Biochemist: What surface does the binder cover on this target, a DUF1893 domain-containing protein from the TACK group of archaea?

Structural biologist: A helix, a neighbouring strand and the loop between them. The structures and every effect on binding come from computation, not experiment.

Biochemist: The target sequence is: MLKNDLSFVIVKNGEILFESREGGVRKILETVRDHGQKLVNSALADKVVGKAVMLIALKVGFDSIYAKILSKSALDIASKANKSLVFDEVVESILNKDGTDICPFEKSVKFVEDPEIAYNILCKMVFK

The starting binder, a nanobody numbered sequentially along its chain, is: QVQLQESGGGLVQAGGSLRLSCAASGRTDSISTIGWFRQAPGKEREFVTAIYLPDGIPNYADSVKGRFTISRDNAKNTAYLQMNSLKPEDTAVYYCAGPRKGVLRNLDYYEYWGQGTQVTVSS

Predicted structure:
Amino acid sequence: MLKNDLSFVIVKNGEILFESREGGVRKILETVRDHGQKLVNSALADKVVGKAVMLIALKVGFDSIYAKILSKSALDIASKANKSLVFDEVVESILNKDGTDICPFEKSVKFVEDPEIAYNILCKMVFK
Amino acid sequence: QVQLQESGGGLVQAGGSLRLSCAASGRTDSISTIGWFRQAPGKEREFVTAIYLPDGIPNYADSVKGRFTISRDNAKNTAYLQMNSLKPEDTAVYYCAGPRKGVLRNLDYYEYWGQGTQVTVSS
Repeated sequence: MLKNDLSFVIVKNGEILFESREGGVRKILETVRDHGQKLVNSALADKVVGKAVMLIALKVGFDSIYAKILSKSALDIASKANKSLVFDEVVESILNKDGTDICPFEKSVKFVEDPEIAYNILCKMVFK
Repeated sequence: QVQLQESGGGLVQAGGSLRLSCAASGRTDSISTIGWFRQAPGKEREFVTAIYLPDGIPNYADSVKGRFTISRDNAKNTAYLQMNSLKPEDTAVYYCAGPRKGVLRNLDYYEYWGQGTQVTVSS
């Protein structure tokens, strides 16, 4: 269960490794960069999981994922990867901050299915 | 407040087919996934397949891919499991299950369970 004031939590062996009130692809990527291999076989709980976040999760090797809100494309990717996933609600797409268009990170990986390729694209967008 | 009832189990020769049904009743709007699990004698209950009901998106255990197909009929609140090319190792009690949340594989999140139906595959 994810607390209302948290954007995401990473748990391993029943202990919180990291939690953040700040969300989004940038924050997830910073956390992955900073914590590296110790995130392998941990669990991610995130308020909003689109295809970008799902592909990052597959690249990192989270063994289970909880999403409060999950995009259809993220569900499709997780199903193909045989990933353990729990979710509350599915939405058609993840929108930008203004709600006027699809999130730029979602656009960048729209036709990508390889987690390594997606990770490299997203890192280039975030860490230039 | 959801009741699940399996049907369609039985005895079949190896290579044969069976079709299981899972009928849901009660507060069926409270589940968005129906999963199938199985338990062979002396073994732990294991994931077989699940379907996300609104979109019909399925997920399969590797051991059944290409042989089993899950489908649903939302008007009847029923999921179906078509089992083809059955093998003796498919012998088990088959359970359908439903969670309060969307779930693909994690057994611990499936809250509602049927009574089970026996599938026996003879050599």

Each trial edits the best design so far, the parent. Does the binder bind better with Asp55 to Leu in CDR2, plus Lys101 to Arg and Asn106 to Leu in CDR3?

Structural biologist: No, it is predicted to bind about the same. Neither design settles into a reliable position on the target, so there are no contacts to compare. The parent stays.

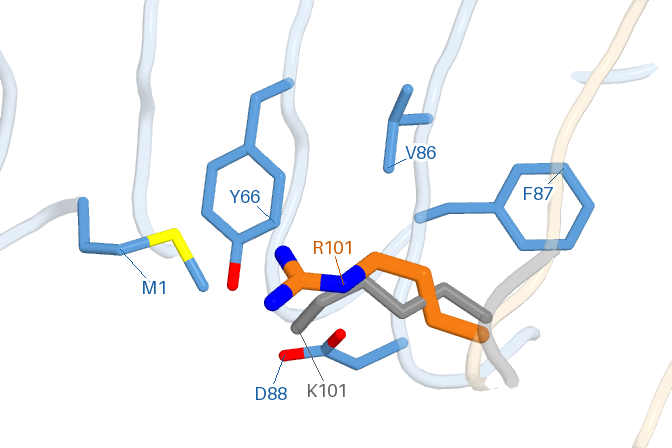
Binder Lys101 to Arg near target Tyr66, Val86 and Asp88, with the old side chain gray, the new one orange and target residues blue. The close-ups each come from a single predicted structure, whose polar contacts are dashed; the text counts only contacts that most of the models share.

Biochemist: Would ordering Tyr52 to Thr and Asp55 to Ser in CDR2, with Gly102 to Pro in CDR3, give me a better binder?

Structural biologist: No, a worse one by prediction. Proline stiffens the backbone and removes an amide hydrogen, but with both placements uncertain, no contact explains the loss.

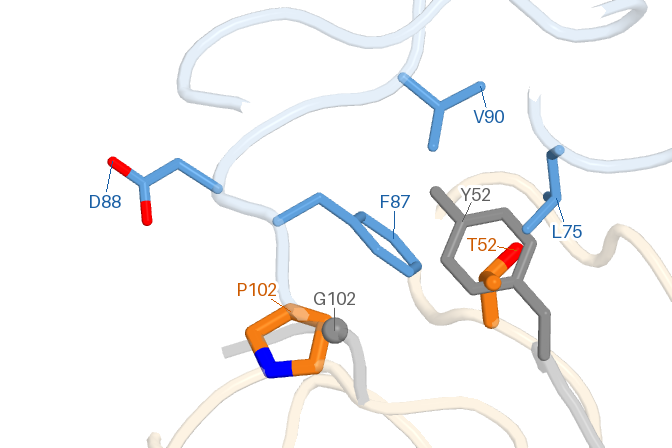
Binder Gly102 to Pro and Tyr52 to Thr, with target Leu75, Phe87, Asp88 and Val90.

Biochemist: Is Pro58 to Leu in CDR2, with Gly102 to Lys, likely to gain or lose affinity?

Structural biologist: Likely to lose it. Replacing proline and glycine changes which shapes the loops can adopt, though there is still no dependable complex to interpret.

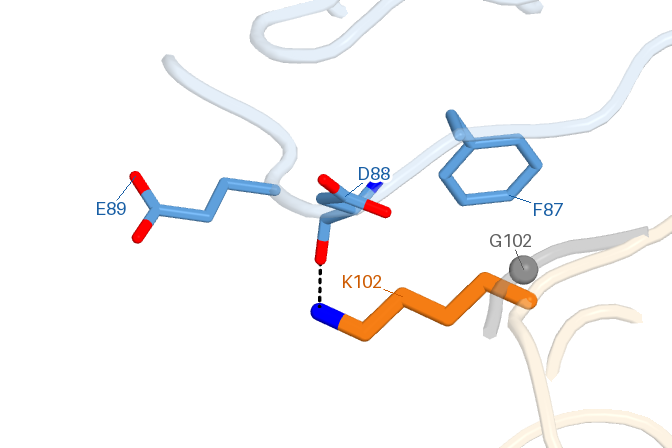
Binder Gly102 to Lys, with target Phe87, Asp88 and Glu89.

Biochemist: Does it bind better with Leu104 to Arg and Arg105 to Thr in CDR3?

Structural biologist: No, worse, the prediction says. The positive charge moves back one position and displaces a hydrophobic side chain. The docking is too uncertain to say why that hurts.

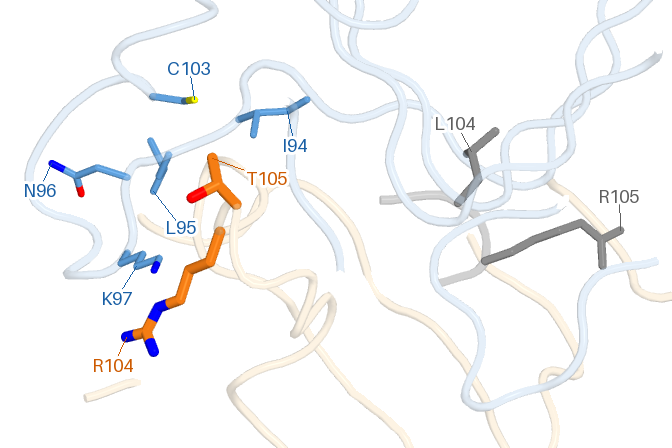
Binder Leu104 to Arg and Arg105 to Thr near target Ile94, Leu95, Asn96 and Lys97, with the old binder laid onto the new pose.

Biochemist: Would Asp55 to Leu, Lys101 to Arg and, further along CDR3, Tyr109 to Ala give me a better binder?

Structural biologist: No, I expect a worse one. Again there are no trustworthy contacts to account for it, and the starting design remains the parent.

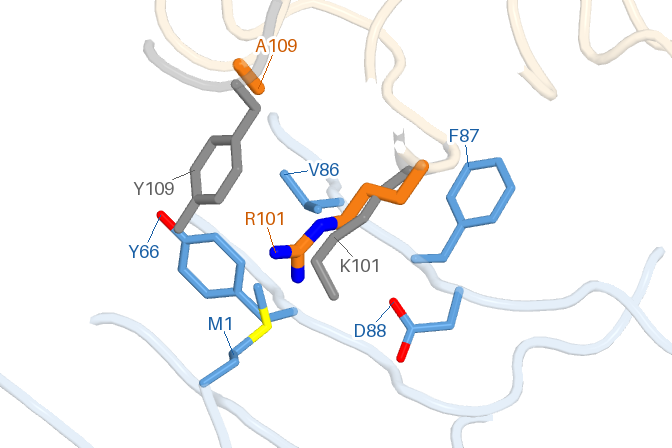
Binder Lys101 to Arg and Tyr109 to Ala, with target Tyr66, Val86, Phe87 and Asp88.

Biochemist: Will Lys101 to Arg, Asn106 to Leu and Leu107 to Ile, all in CDR3, gain or lose affinity?

Structural biologist: They are likely to gain it, and a defined complex appears. Binder Arg101 forms a salt bridge with target Asp88, hydrogen-bonds to Tyr66 and lies against Tyr66 and Val86. Arginine suits such a site, offering both charge and a flat surface. Binder Leu106 rests on target Ser84, while Ile107 makes no lasting contact.

Arg101 and Leu106 bring no predicted gain in the first trial, where Leu55 accompanies them, so I credit only the combination. All three edits enter the parent.

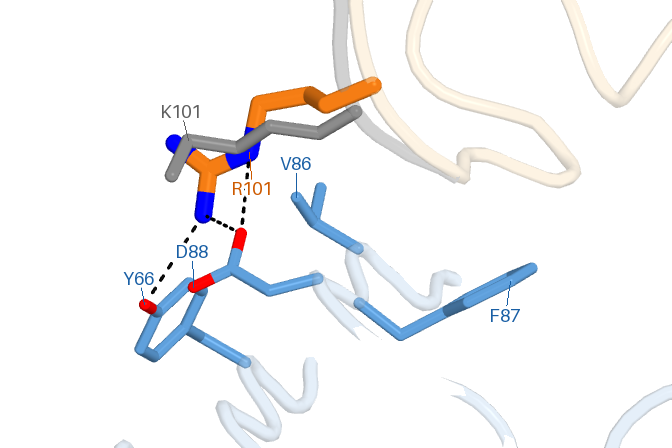
Binder Lys101 to Arg, with target Tyr66, Val86, Phe87 and Asp88.

Biochemist: Does that parent bind better with Asp55 to Leu, Leu106 back to Asn and Tyr109 to Ala?

Structural biologist: No, it is predicted to bind worse. In the parent, binder Asp55 forms a salt bridge with target Lys72, Leu106 touches Ser84 and Tyr109 covers Val86. The variant changes all three and can no longer be placed reliably, so the cause is unresolved. The parent stays.

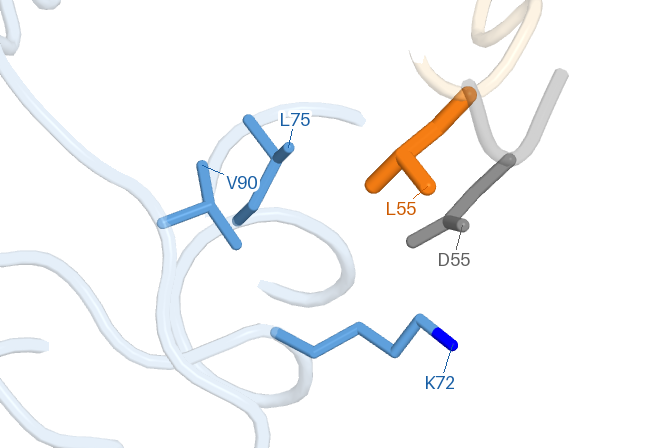
Binder Asp55 to Leu, with target Lys72, Leu75 and Val90.

Biochemist: Would ordering Tyr52 to Phe, Arg101 to Leu and Gly102 to Val get me a better binder?

Structural biologist: No, a far worse one by prediction, with no clear binding position. Binder Tyr52 lies on target Leu75, Phe87 and Val90, and phenylalanine keeps its ring. But leucine cannot replace Arg101's salt bridge to target Asp88. Binder Gly102 also makes a backbone hydrogen bond with target Phe87, which a branched valine might disturb. These are possibilities, since no edit is tested alone.

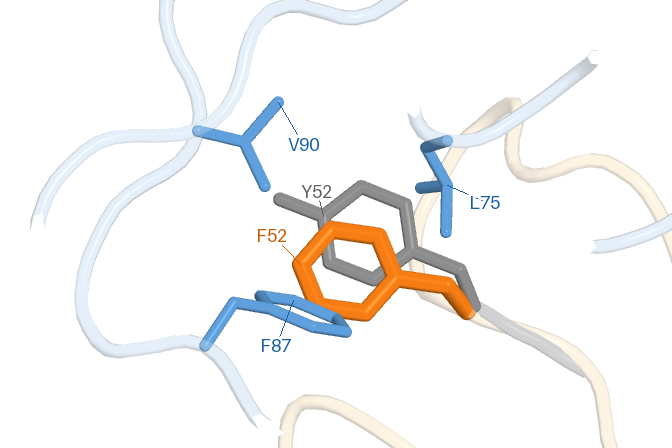
Binder Tyr52 to Phe beside target Leu75, Phe87 and Val90, with the variant laid onto the parent's pose.

Biochemist: Is Pro99 to Ala, near the start of CDR3, likely to gain or lose affinity?

Structural biologist: Likely to gain a great deal. Neither residue holds a contact with the target, so the effect appears indirect. Binder Leu104 now reaches target Ala78 on the helix, while binder Tyr52 leaves Leu75 and Asp55 loses its salt bridge to Lys72. My inference is that removing proline's ring constraint lets CDR3 seat itself better. Ala99 is carried forward.

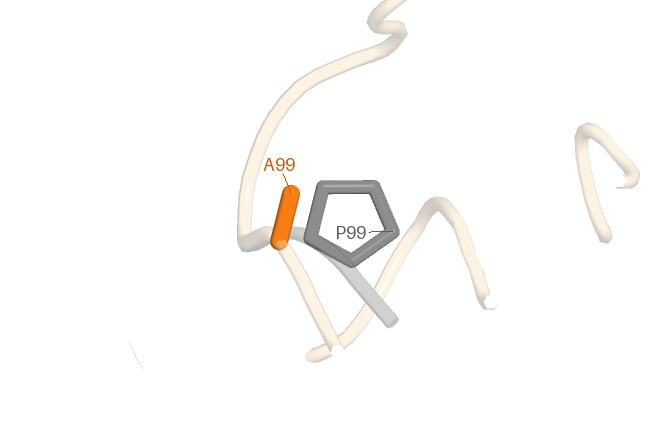
Binder Pro99 to Ala, with no target residue close enough to draw.

Biochemist: Does it bind better with Tyr52 to Arg, Leu106 to Arg and Tyr109 to Leu?

Structural biologist: No, far worse in the prediction, and the placement becomes uncertain. In the parent, binder Tyr52 covers target Phe87 and Val90, Leu106 meets Tyr66 and Ser84, and Tyr109 meets Tyr66 and Val86. Putting charges onto these largely nonpolar surfaces could be costly. None of the edits is kept.

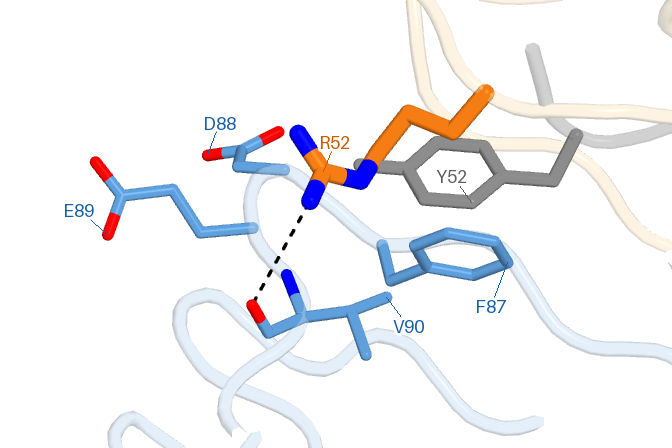
Binder Tyr52 to Arg, with target Phe87, Asp88, Glu89 and Val90.

Biochemist: Would Asp55 to Leu, with Tyr110 to Phe in CDR3, give me a better binder?

Structural biologist: Yes, a better one is predicted. Binder Asp55 only grazes target Val90, whereas leucine nestles against it, a natural hydrophobic pairing. Position 110 stays off the target either way. Leu55 also appears in earlier variants that fail to improve, so its value may depend on context, perhaps on the Lys72 salt bridge already being gone. The two edits aren't separated, and both join the parent.

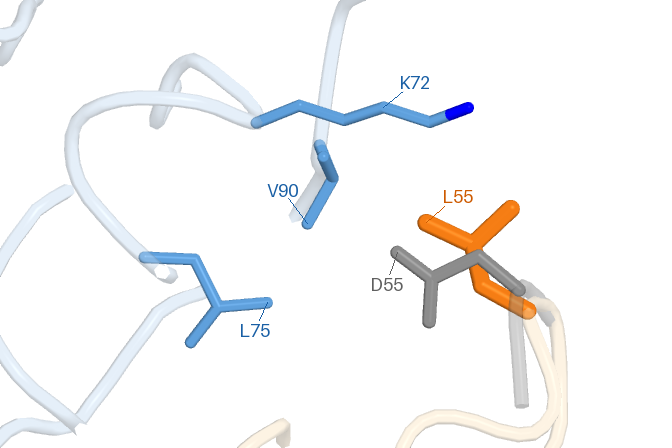
Binder Asp55 to Leu, with target Lys72, Leu75 and Val90.

Biochemist: Is Glu111 to Asp, late in CDR3, likely to gain or lose affinity?

Structural biologist: Likely neither; affinity probably holds. The side chain shortens but keeps its charge, and neither version engages the target. The parent retains Glu111.

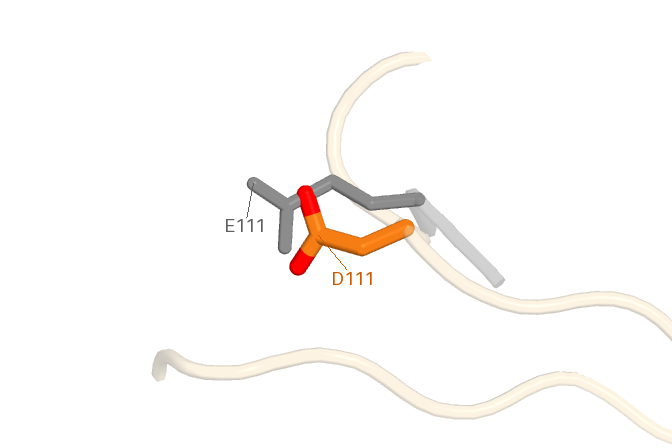
Binder Glu111 to Asp, with no target residue near enough to show.

Biochemist: Does it bind better with Tyr52 to Arg and Ile57 to Leu in CDR2, plus Val103 to Ile in CDR3?

Structural biologist: No, it is computed to bind far worse, without a settled complex. In the parent, binder Ile57 leans on target Leu75, and Val103 just brushes Leu85 and Phe87. Those two edits are conservative, so I suspect the trade of Tyr52's ring for a charge beside target Phe87 and Val90, though it isn't isolated.

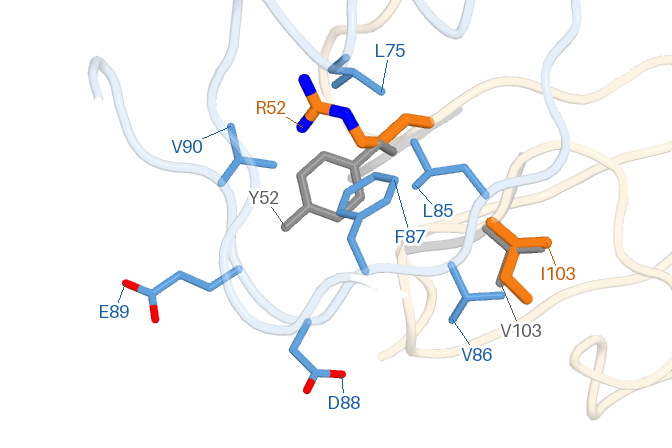
Binder Tyr52 to Arg and Val103 to Ile, with target Leu75, Leu85, Phe87 and Val90.

Biochemist: Would ordering Ser32 to Lys in CDR1, with Leu104 to Ile and Tyr109 to Ala, give me a better binder?

Structural biologist: Yes, a better one by prediction. Binder Ser32 has no stable contact, but the longer lysine hydrogen-bonds to the backbone of target Asp88. Binder Ile104 keeps leucine's contacts with target Ala78, Ser79 and Leu85, including the backbone hydrogen bond to Leu85. It gives up Leu75 and reaches Asn82 and Lys83 in the loop.

Nearby, binder Asn59 shifts its hydrogen bond from target Ser79 to Asn82 and rests against Ser79, while binder Arg105 loses a hydrogen bond to Asn82. Binder Ala109 abandons target Tyr66 and hardly reaches Val86, so the tyrosine seems dispensable here. The three edits share the credit and go forward.

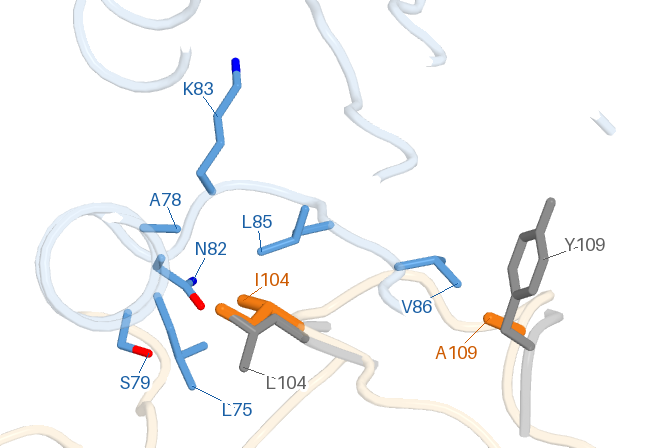
Binder Leu104 to Ile and Tyr109 to Ala, with target Ala78, Ser79, Asn82, Lys83, Leu85 and Val86.

Biochemist: Are Leu55 to Ile and Asn59 to Arg, both in CDR2, likely to gain or lose affinity?

Structural biologist: Likely to lose a lot. Binder Ile55 only skims target Lys72 and Val90, where leucine sits firmly on Val90. Binder Arg59 still touches target Ser79 but lacks asparagine's hydrogen bond to Asn82, and binder Ile104 loses Asn82 and Lys83. The long arginine may crowd this corner, though either edit could contribute. The parent stays.

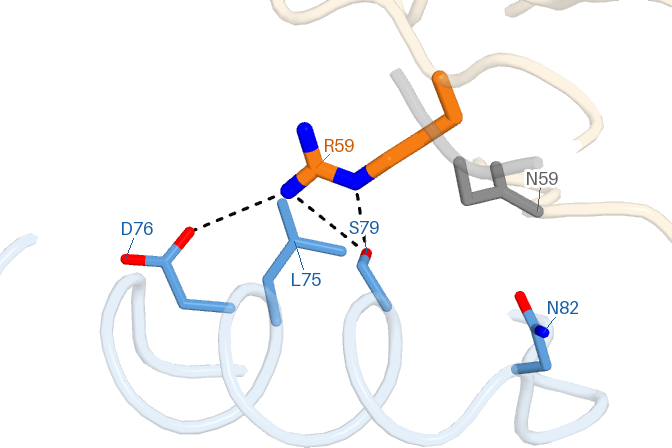
Binder Asn59 to Arg, with target Leu75, Asp76, Ser79 and Asn82.

Biochemist: Does it bind better with Tyr52 to Met, Leu55 to Ile and Val103 to Tyr?

Structural biologist: No, far worse is the prediction, and the binder has no convincing position. In this parent, Tyr52 again spans target Leu75, Phe87 and Val90, and Leu55 adjoins it on Val90. Methionine and isoleucine are hydrophobic too, so shape may matter. A tyrosine might also be too bulky where binder Val103 skirts target Leu85 and Phe87.

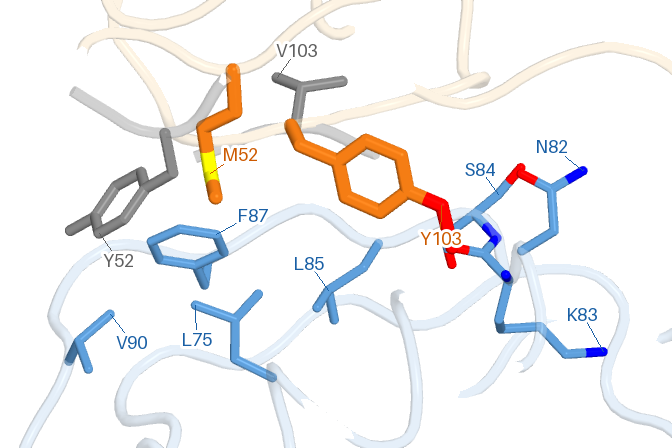
Binder Tyr52 to Met and Val103 to Tyr, with target Leu75, Leu85, Phe87 and Val90.

Biochemist: Would Tyr52 to Met with Arg101 to Gly give me a better binder?

Structural biologist: No, I expect a far worse one, again with uncertain docking. The binder loses its ring on the hydrophobic patch, along with the side chain that lies on target Val86 and pairs with Asp88. Either loss could be responsible.

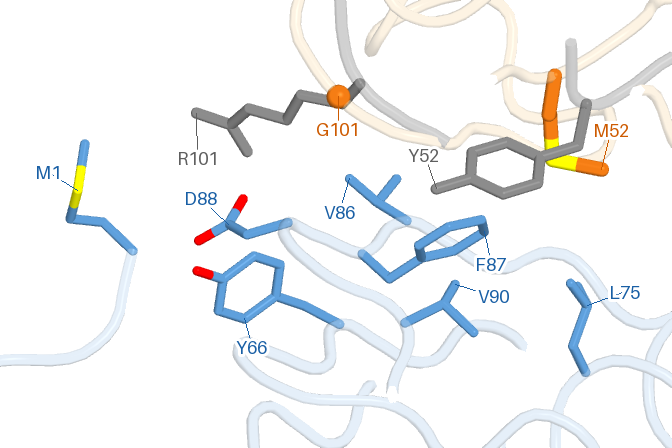
Binder Tyr52 to Met and Arg101 to Gly, with target Leu75, Val86, Phe87, Asp88 and Val90.

Biochemist: Which design comes out best overall?

Structural biologist: The current parent, carrying Lys32, Leu55, Ala99, Arg101, Ile104, Leu106, Ile107, Ala109 and Phe110. It has a confidently modelled interface and is predicted to bind far better than the start.

Its sequence is: QVQLQESGGGLVQAGGSLRLSCAASGRTDSIKTIGWFRQAPGKEREFVTAIYLPLGIPNYADSVKGRFTISRDNAKNTAYLQMNSLKPEDTAVYYCAGARRGVIRLIDAFEYWGQGTQVTVSS

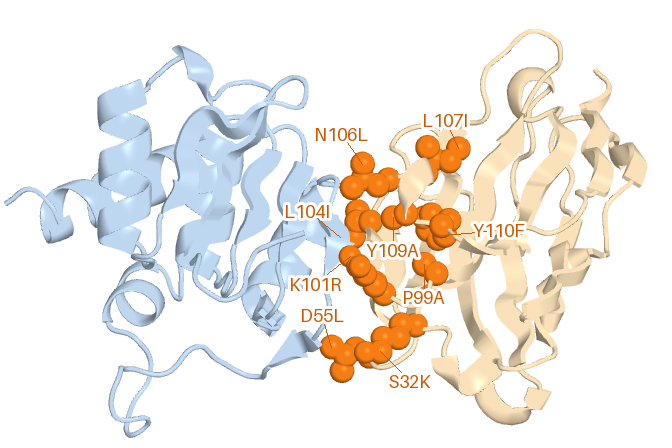
The whole final complex, with the target pale blue, the binder pale orange and side chains that differ from the start as orange spheres.

Biochemist: So what does this target want from a binder?

Structural biologist: The predictions favor a CDR3 running along the target's strand, with backbone hydrogen bonds from binder Gly102 to Phe87 and from Ile104 to Leu85. They favor a branched hydrophobic residue at 104 between helix and strand, and alanine over proline at 99, the only gain traced to a single edit.

For the hydrophobic patch of target Leu75, Phe87 and Val90, they favor binder Tyr52 flanked by Leu55 and Ile57. Around it they favor polar partners: binder Arg101 for the charge of target Asp88, Lys32 for its backbone, a compact Asn59 for Asn82, and Arg105 for the Asn82 backbone and Ser84.

They argue against replacing Tyr52 or Gly102, removing the charge at 101, or combining Ile55 with Arg59. Every such variant is predicted to bind worse, but each carries several edits, so the warnings about individual positions remain inferences.